# Substitutions in a minibinder designed against a Caudoviricetes glutaredoxin

The target was a glutaredoxin from Caudoviricetes.

Target sequence: MKDEFLIYSKVGCGYCDKLAALMSQHNIPHTKLTLGEDYTIDDFVEKFGRTTFPRVLFNEELVGGMRETAQYLVKHGYVTK

Starting minibinder sequence: SKKKKKNSKSKGYTKNQKDWIDFMIELILAIQDLEKEGASKKTIEALIDLAEKAVKELESQNQSPALQAVVKKIKKKLKKFLKKLKD

Here is the predicted structure of the unmutated complex.
């Protein structure tokens, strides 16, 4: 397991882009996966169901979407004041 | 600007601006959730700081009057959260 966040993204996903930017700004290890390049829509639906972008994993465990991820980052000390 | 076509959508937000605004709204809601959960002062303050950094990114994008008004409202809300936290 790598200690990093995986962001299941797509071209044009604003939340995905902004979340990744904030993670980079805080030196939080992450990889942004792009629909059609790194995975298929069928893979996405199989893994997450019919839902919205982003879907975020940490070490293969579902963190959630953008709001849940932001809360996770501060609760677990990845973002501090 | 004069009466020529303003592109009725030019006073609205670009996609990037709308995405940032929506992102900021979600961060504000996330802060409120933490307050309701009784999260620690340190945790709530960290999320407020994250949101403050995000609003700076929004400010760097565009200076239209509409965007300035939204940014002002967001900053005011974040300041209110901080004030409540310090009290």
């Amino acid at each position: 397991m790598k200690d990093e966040f995986l962001i299941y993204s797509k071209v044009g996903c604003g939340y995905c882009d902004k979340l990744a930017a904030l993670m980079s700004q805080h030196n939080i290890p992450h990889t942004k996966l792009t629909l059609g390049e790194d995975y298929t829509i069928d893979d996405f639906v199989e893994k997450f169901g019919r839902t919205t972008f982003p879907r975020v994993l940490f070490n293969e465990e579902l963190v959630g979407g953008m709001r849940e991820t932001a809360q996770y980052l501060v609760k677990h000390g990845y973002v501090t004041k | 600007s004069k009466k020529k076509k303003k592109n009725s959508k030019s006073k609205g937000y670009t996609k990037n601006q709308k995405d940032w605004i929506d992102f900021m709204i979600e961060l504000i809601l996330a802060i409120q959730d933490l307050e309701k959960e009784g999260a620690s002062k340190k945790t709530i303050e960290a999320l407020i700081d994250l949101a403050e950094k995000a609003v700076k990114e929004l400010e760097s994008q565009n200076q239209s009057p509409a965007l300035q008004a939204v940014v002002k409202k967001i900053k005011k809300k974040l300041k209110k959260f901080l004030k409540k936290l310090k009290d």

All structures and outcomes reported here were computed, and they remain plausible predictions that no measurement has verified.

1. The first mutant changed leucine 29 to alanine in the binder's first helix, and predicted affinity rose. Leu29 had rested against the target's Arg67, which the shorter alanine only grazed. That arginine also formed salt bridges with the binder's Glu26 and Asp33, so removing a bulky hydrophobic neighbour may have left it better placed between them. This mutant replaced the starting design as the parent.

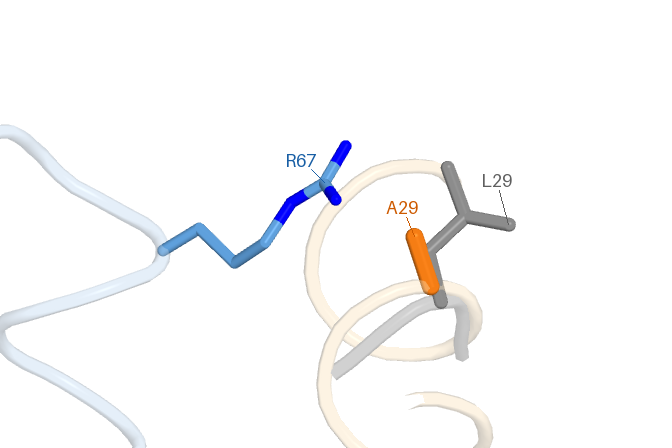
Leucine 29 to alanine beside the target's Arg67, with the old side chain in gray, the new one in orange and target residues in blue. Dashes in these pictures mark polar contacts in a single prediction; only those that persist from model to model count as bonds in the text.

2. Changing aspartate 22 to lysine and leucine 47 to phenylalanine was predicted to weaken binding. In the first helix, Lys22 kept little of the aspartate's contact with the target's Tyr15. In the second, Phe47 retained the leucine's contacts with target Ala70 and Val74 and also reached Gln71. However, the binder's Thr43 lost contact with target Val74 and Lys75, and its Ala46 with Val74. The larger ring may have pushed this stretch of helix away, although the effects of the two substitutions could not be separated. The parent was kept.

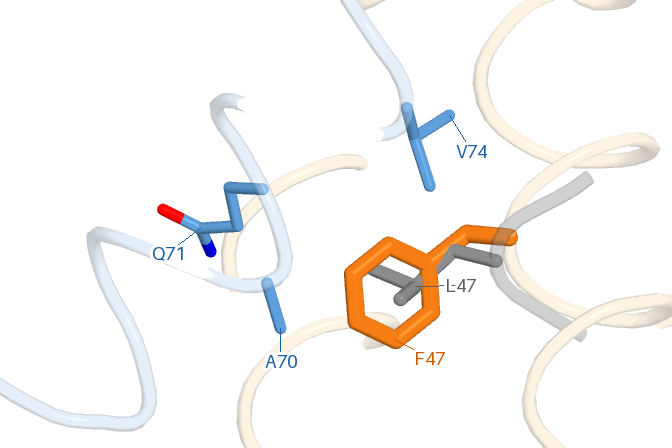
Leucine 47 to phenylalanine, shown with the target's Ala70, Gln71 and Val74.

3. With glutamate 26 changed to aspartate and aspartate 49 to alanine, predicted affinity fell. Glu26 had lain against the target's Tyr15 and Met66 while forming a salt bridge with Arg67. Asp26 kept the bridge and hydrogen-bonded to Tyr15, but no longer reached Met66. Elsewhere, the binder's Asp22 gained a backbone hydrogen bond with the same tyrosine, and its Asn16 lost one to target Lys18. Ala49 still touched the target's Lys81, though without a complementary charge. The new hydrogen bonds apparently did not offset these losses, and neither substitution was retained.

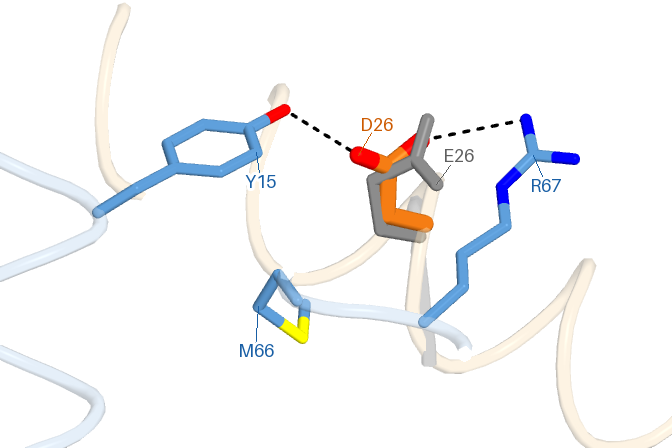
Glutamate 26 to aspartate, shown with the target's Tyr15, Met66 and Arg67.

4. The mutant carrying alanine 30 to lysine was predicted to bind far worse. Ala30, in the first helix, had sat close against the target's Arg67 and Gln71, with a backbone hydrogen bond to the latter. The mutant docked in a different orientation, in which Lys30 met target Val74 instead. A long, positive side chain probably could not be accommodated so near the arginine, and the parent kept its alanine.

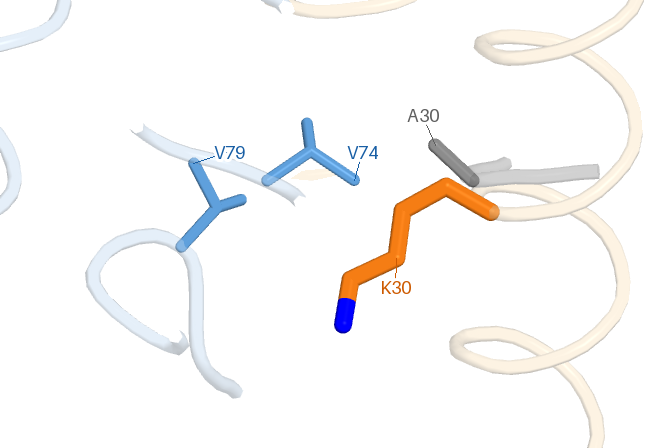
Alanine 30 to lysine, with the old binder laid onto the new pose and the target's Val74 and Val79 drawn.

5. Leucine 34 to isoleucine, combined with aspartate 49 to leucine, lowered predicted affinity. Ile34 touched the target's Gln71 as the leucine had, but the backbone hydrogen bond between that glutamine and the binder's Ala30 disappeared. Leu49 exchanged the aspartate's contact with target Lys81 for glancing ones with Val79, Thr80 and Lys81, while the binder's Leu50 gained a contact with target His26. Either the altered branching at position 34 or the lost charge at position 49 could have been responsible. The pair was discarded.

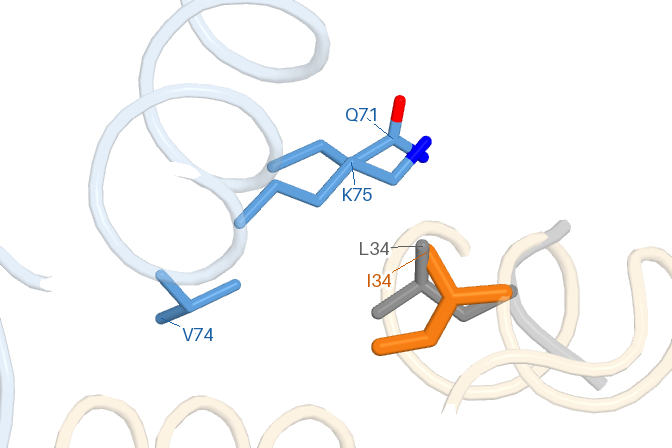
Leucine 34 to isoleucine, shown with the target's Gln71, Val74 and Lys75.

6. When aspartate 33 was changed to phenylalanine, predicted affinity fell sharply. From the first helix, Asp33 had made a salt bridge with the target's Arg67 and a hydrogen bond with Gln71. The aromatic ring could do neither and simply leaned on the glutamine. The binder also lost the backbone hydrogen bond from Ala30 to target Gln71 and the salt bridge from Glu37 to target Lys75. The aspartate thus appeared to anchor a wider polar network, and it stayed in the parent.

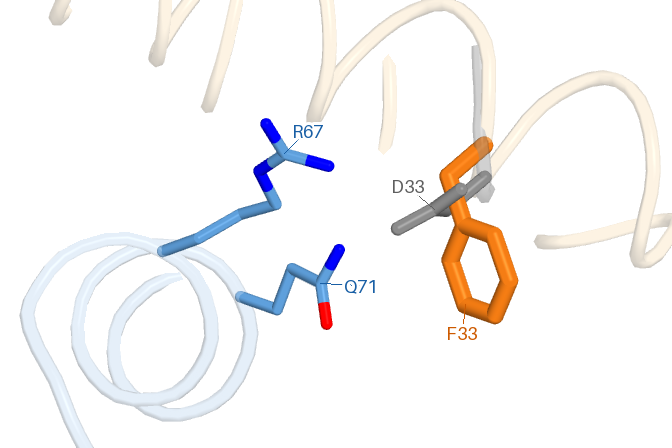
Aspartate 33 to phenylalanine, shown with the target's Arg67 and Gln71.

7. Glutamate 26 to lysine together with leucine 27 to tyrosine was predicted to weaken binding greatly. The mutant could not be placed reliably on the target, so its contacts were unknown. In the parent, both residues touched the target's Met66, and Glu26 also engaged Tyr15 and Arg67. Reversing the charge beside that arginine would be expected to cause repulsion, and the tyrosine may have added crowding. Neither was carried forward.

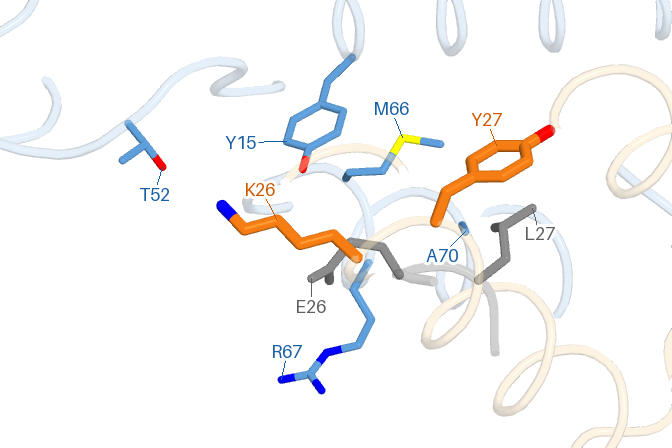
Glutamate 26 to lysine and leucine 27 to tyrosine, shown with the target's Tyr15, Thr52, Met66, Arg67 and Ala70.

8. A mutant with aspartate 33 changed to leucine and alanine 46 to serine was predicted to bind much worse. It too lacked a trustworthy bound arrangement. Leucine, like phenylalanine in mutant 6, could not reproduce the aspartate's polar bonds to the target's Arg67 and Gln71. Serine added a hydroxyl where Ala46 had fitted against target Val74 and Thr80. The earlier result made the loss of Asp33 a plausible cause, without excluding a role for the serine. The parent was unchanged.

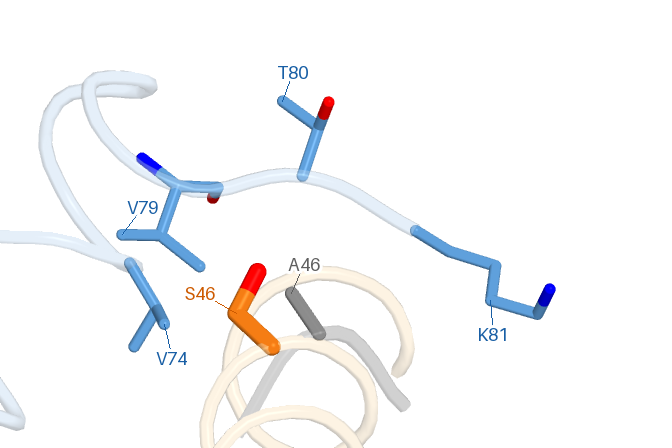
Alanine 46 to serine, with the mutant laid onto the parent's pose and the target's Val74, Val79, Thr80 and Lys81 drawn.

9. Predicted affinity fell on changing leucine 27 to isoleucine and glutamate 37 to aspartate. Ile27 preserved the contact with the target's Met66, although the binder's nearby Phe23 parted from target Tyr15. Asp37 had no lasting partner, whereas the glutamate had formed a salt bridge with target Lys75. Both substitutions were chemically conservative, but the shorter acid probably lacked reach and the isoleucine may have disturbed its neighbours. The mutant was set aside.

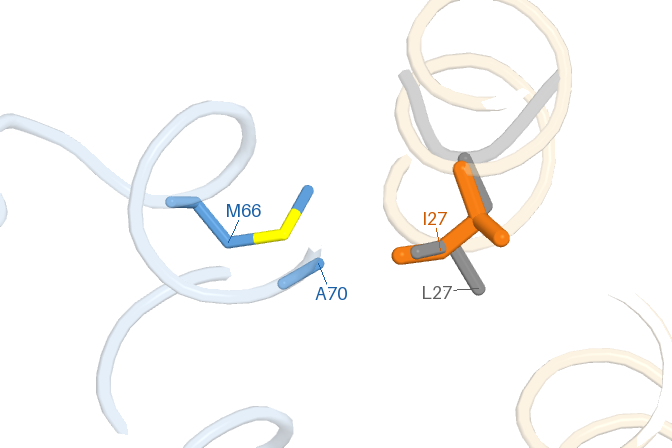
Leucine 27 to isoleucine, shown with the target's Met66 and Ala70.

10. Changing serine 8 to glycine and leucine 50 to methionine was predicted to strengthen binding. Position 8 lay in a binder loop and made no persistent contact with the target in either form. In the second helix, Met50 kept the leucine's contacts with target Leu22 and Val79 and extended to Leu73. Its longer, flexible side chain may have filled this hydrophobic patch more completely, although a contribution from the glycine could not be ruled out. Both substitutions were carried into the new parent.

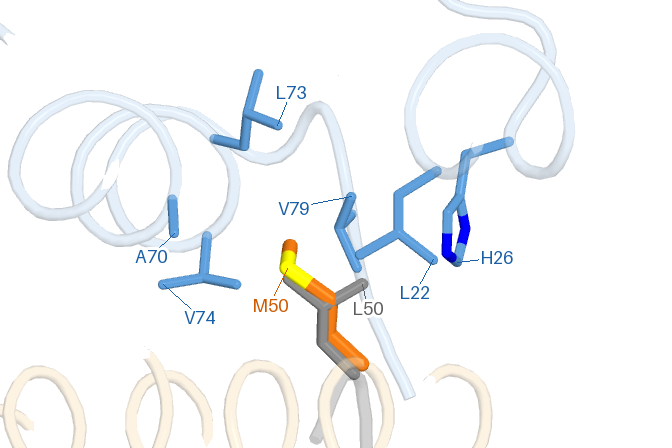
Leucine 50 to methionine, shown with the target's Leu22, His26, Ala70, Leu73, Val74 and Val79.

11. Aspartate 22 to lysine, paired with serine 60 to lysine, gave a mutant predicted to bind worse. Lys22 lay against the target's Tyr15 as the aspartate had, and position 60, in the second helix, remained clear of the target. The contacts therefore offered no explanation. Both substitutions added positive charge, which may have been unfavourable against a target face bearing Lys18 and Arg67. The parent was retained.

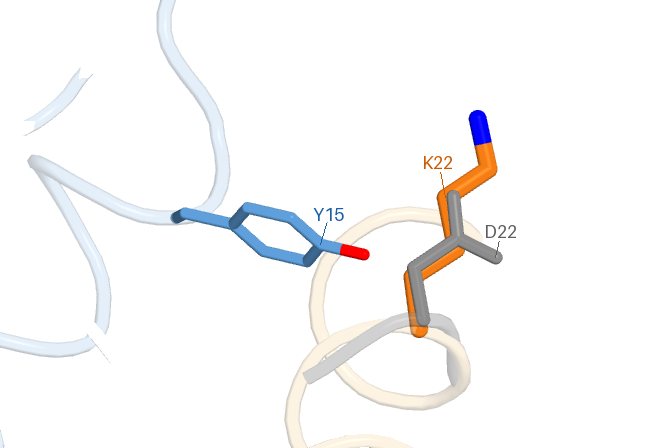
Aspartate 22 to lysine, shown with the target's Tyr15.

12. Asparagine 16 to arginine with leucine 27 to phenylalanine produced a steep fall in predicted affinity. No dependable docking was obtained. Asn16 had hydrogen-bonded to the target's Lys18, so an arginine there would have brought like charges together. Phenylalanine, like the tyrosine of mutant 7, may have been too large for the leucine's place beside target Met66. Neither ring had been tested alone, which left that reading tentative. The mutant was dropped.

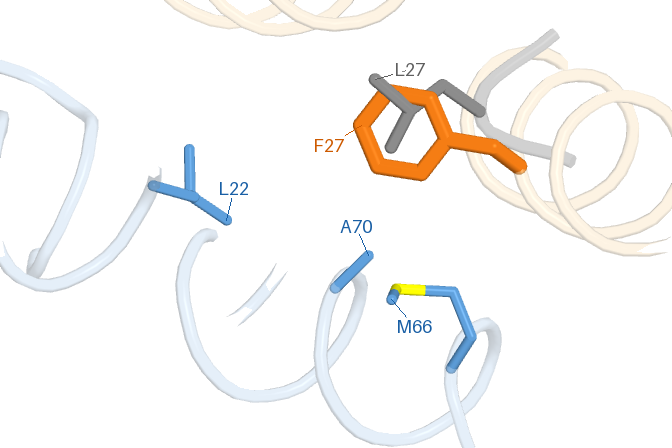
Leucine 27 to phenylalanine, shown with the target's Leu22, Met66 and Ala70.

13. Changing lysine 53 to threonine and valine 70 to glutamine left predicted affinity about the same. Thr53, like the lysine, only brushed the target's Gln25 and His26, and the binder's position 70, in its third helix, had no regular target partner before or after. A new contact between the binder's Trp20 and target Ala21 brought no evident benefit. Both sites appeared peripheral, and the parent stood.

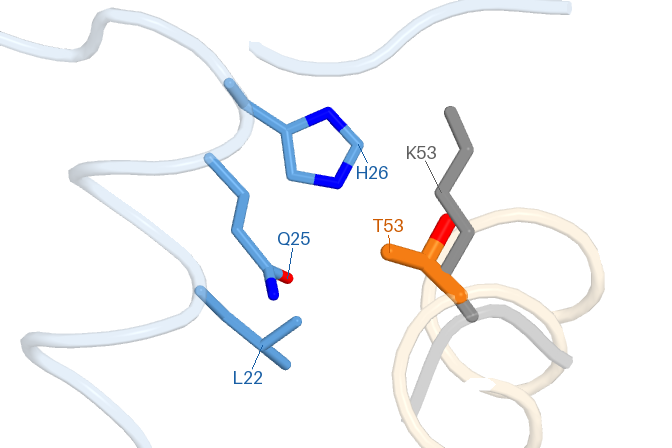
Lysine 53 to threonine, shown with the target's Leu22, Gln25 and His26.

14. The mutant with glutamine 63 changed to aspartate was predicted to bind about as well as the parent. Neither side chain engaged the target from this binder loop, so the added negative charge presumably had nothing to pair with. The substitution was not adopted.

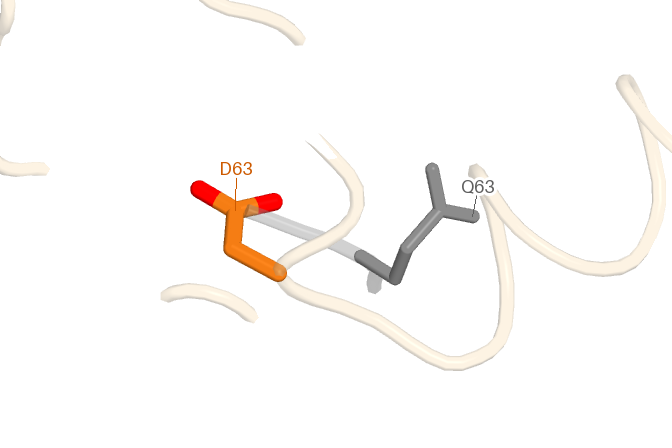
Glutamine 63 to aspartate, with no target residue near enough to be drawn.

15. On its own, aspartate 22 to lysine was predicted to weaken binding markedly. The lysine still touched the target's Tyr15, but the binder's Lys15 lost its hydrogen bond to the backbone of target Gly12. All three mutants containing Lys22 had fared worse than their parents, which suggested that the charge reversal was unfavourable here, although the contacts did not explain why the penalty was largest in isolation. Asp22 was kept.

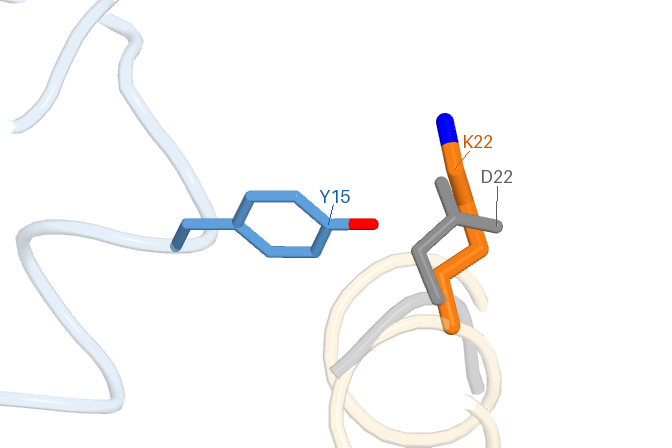
Aspartate 22 to lysine as a single substitution, shown with the target's Tyr15.

16. Threonine 43 to glutamate with aspartate 49 to alanine made little difference to predicted affinity. In the second helix, Glu43 gave up the threonine's contact with target Val74 but stayed against Lys75, where its charge may have compensated. Position 49 merely traded a faint contact with target Thr80 for one with Lys81. This tolerance of Ala49 hinted that Asp26 had been the costlier substitution in mutant 3, though the parents differed. The pair was not taken up.

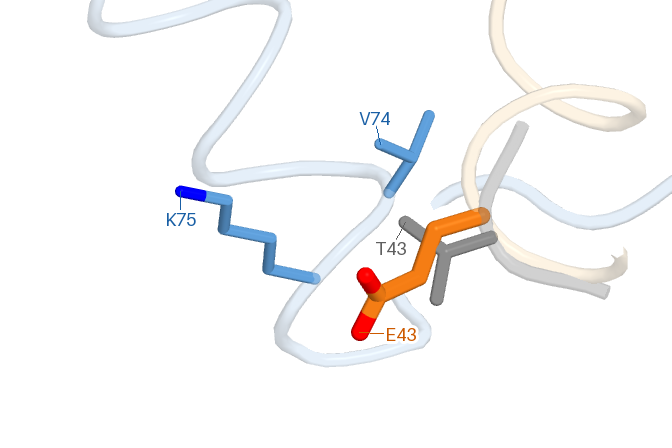
Threonine 43 to glutamate, shown with the target's Val74 and Lys75.

The best design overall was mutant 10, which carried serine 8 to glycine, leucine 29 to alanine and leucine 50 to methionine. It was predicted to bind far better than the starting design, and its interface was modelled with confidence.

Final minibinder sequence: SKKKKKNGKSKGYTKNQKDWIDFMIELIAAIQDLEKEGASKKTIEALIDMAEKAVKELESQNQSPALQAVVKKIKKKLKKFLKKLKD

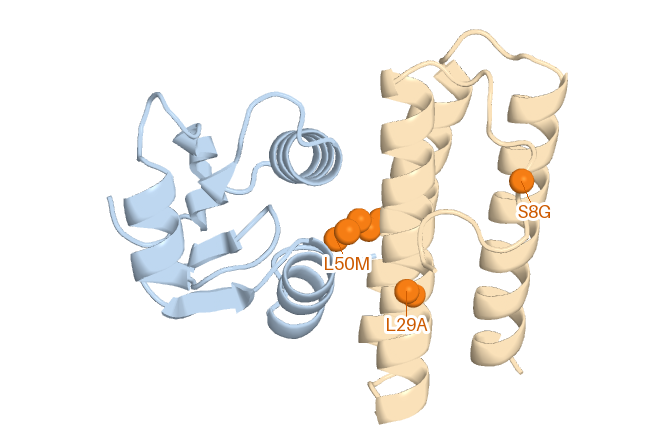
The final complex, with the target in pale blue, the binder in pale orange and the side chains that differ from the start as orange spheres.

Taken together, the predictions favoured a first helix that met the target's basic residues with acids of sufficient reach: Glu26 and Asp33 at target Arg67, and Glu37 at target Lys75. They also favoured Asp22 beside target Tyr15, neutral Asn16 at target Lys18, and small side chains at binder positions 29 and 30, close to the target's arginine. Hydrophobic contact centred on the binder's Phe23, which was never varied and touched target Tyr15, Lys18, Leu19, Leu22 and Met66, with Leu27 alongside. The second helix was best served by Ala46 and Leu47 against target Val74, and by a flexible Met50 reaching target Leu22, Leu73 and Val79.

The predictions argued most directly against lysine at binder positions 22 and 30 and against a hydrophobic residue at 33. On the weaker evidence of paired substitutions, they also disfavoured positive charge at 16 or 26, shortened acids at 26 or 37, aromatic rings at 27 or 47, and isoleucine at 27 or 34.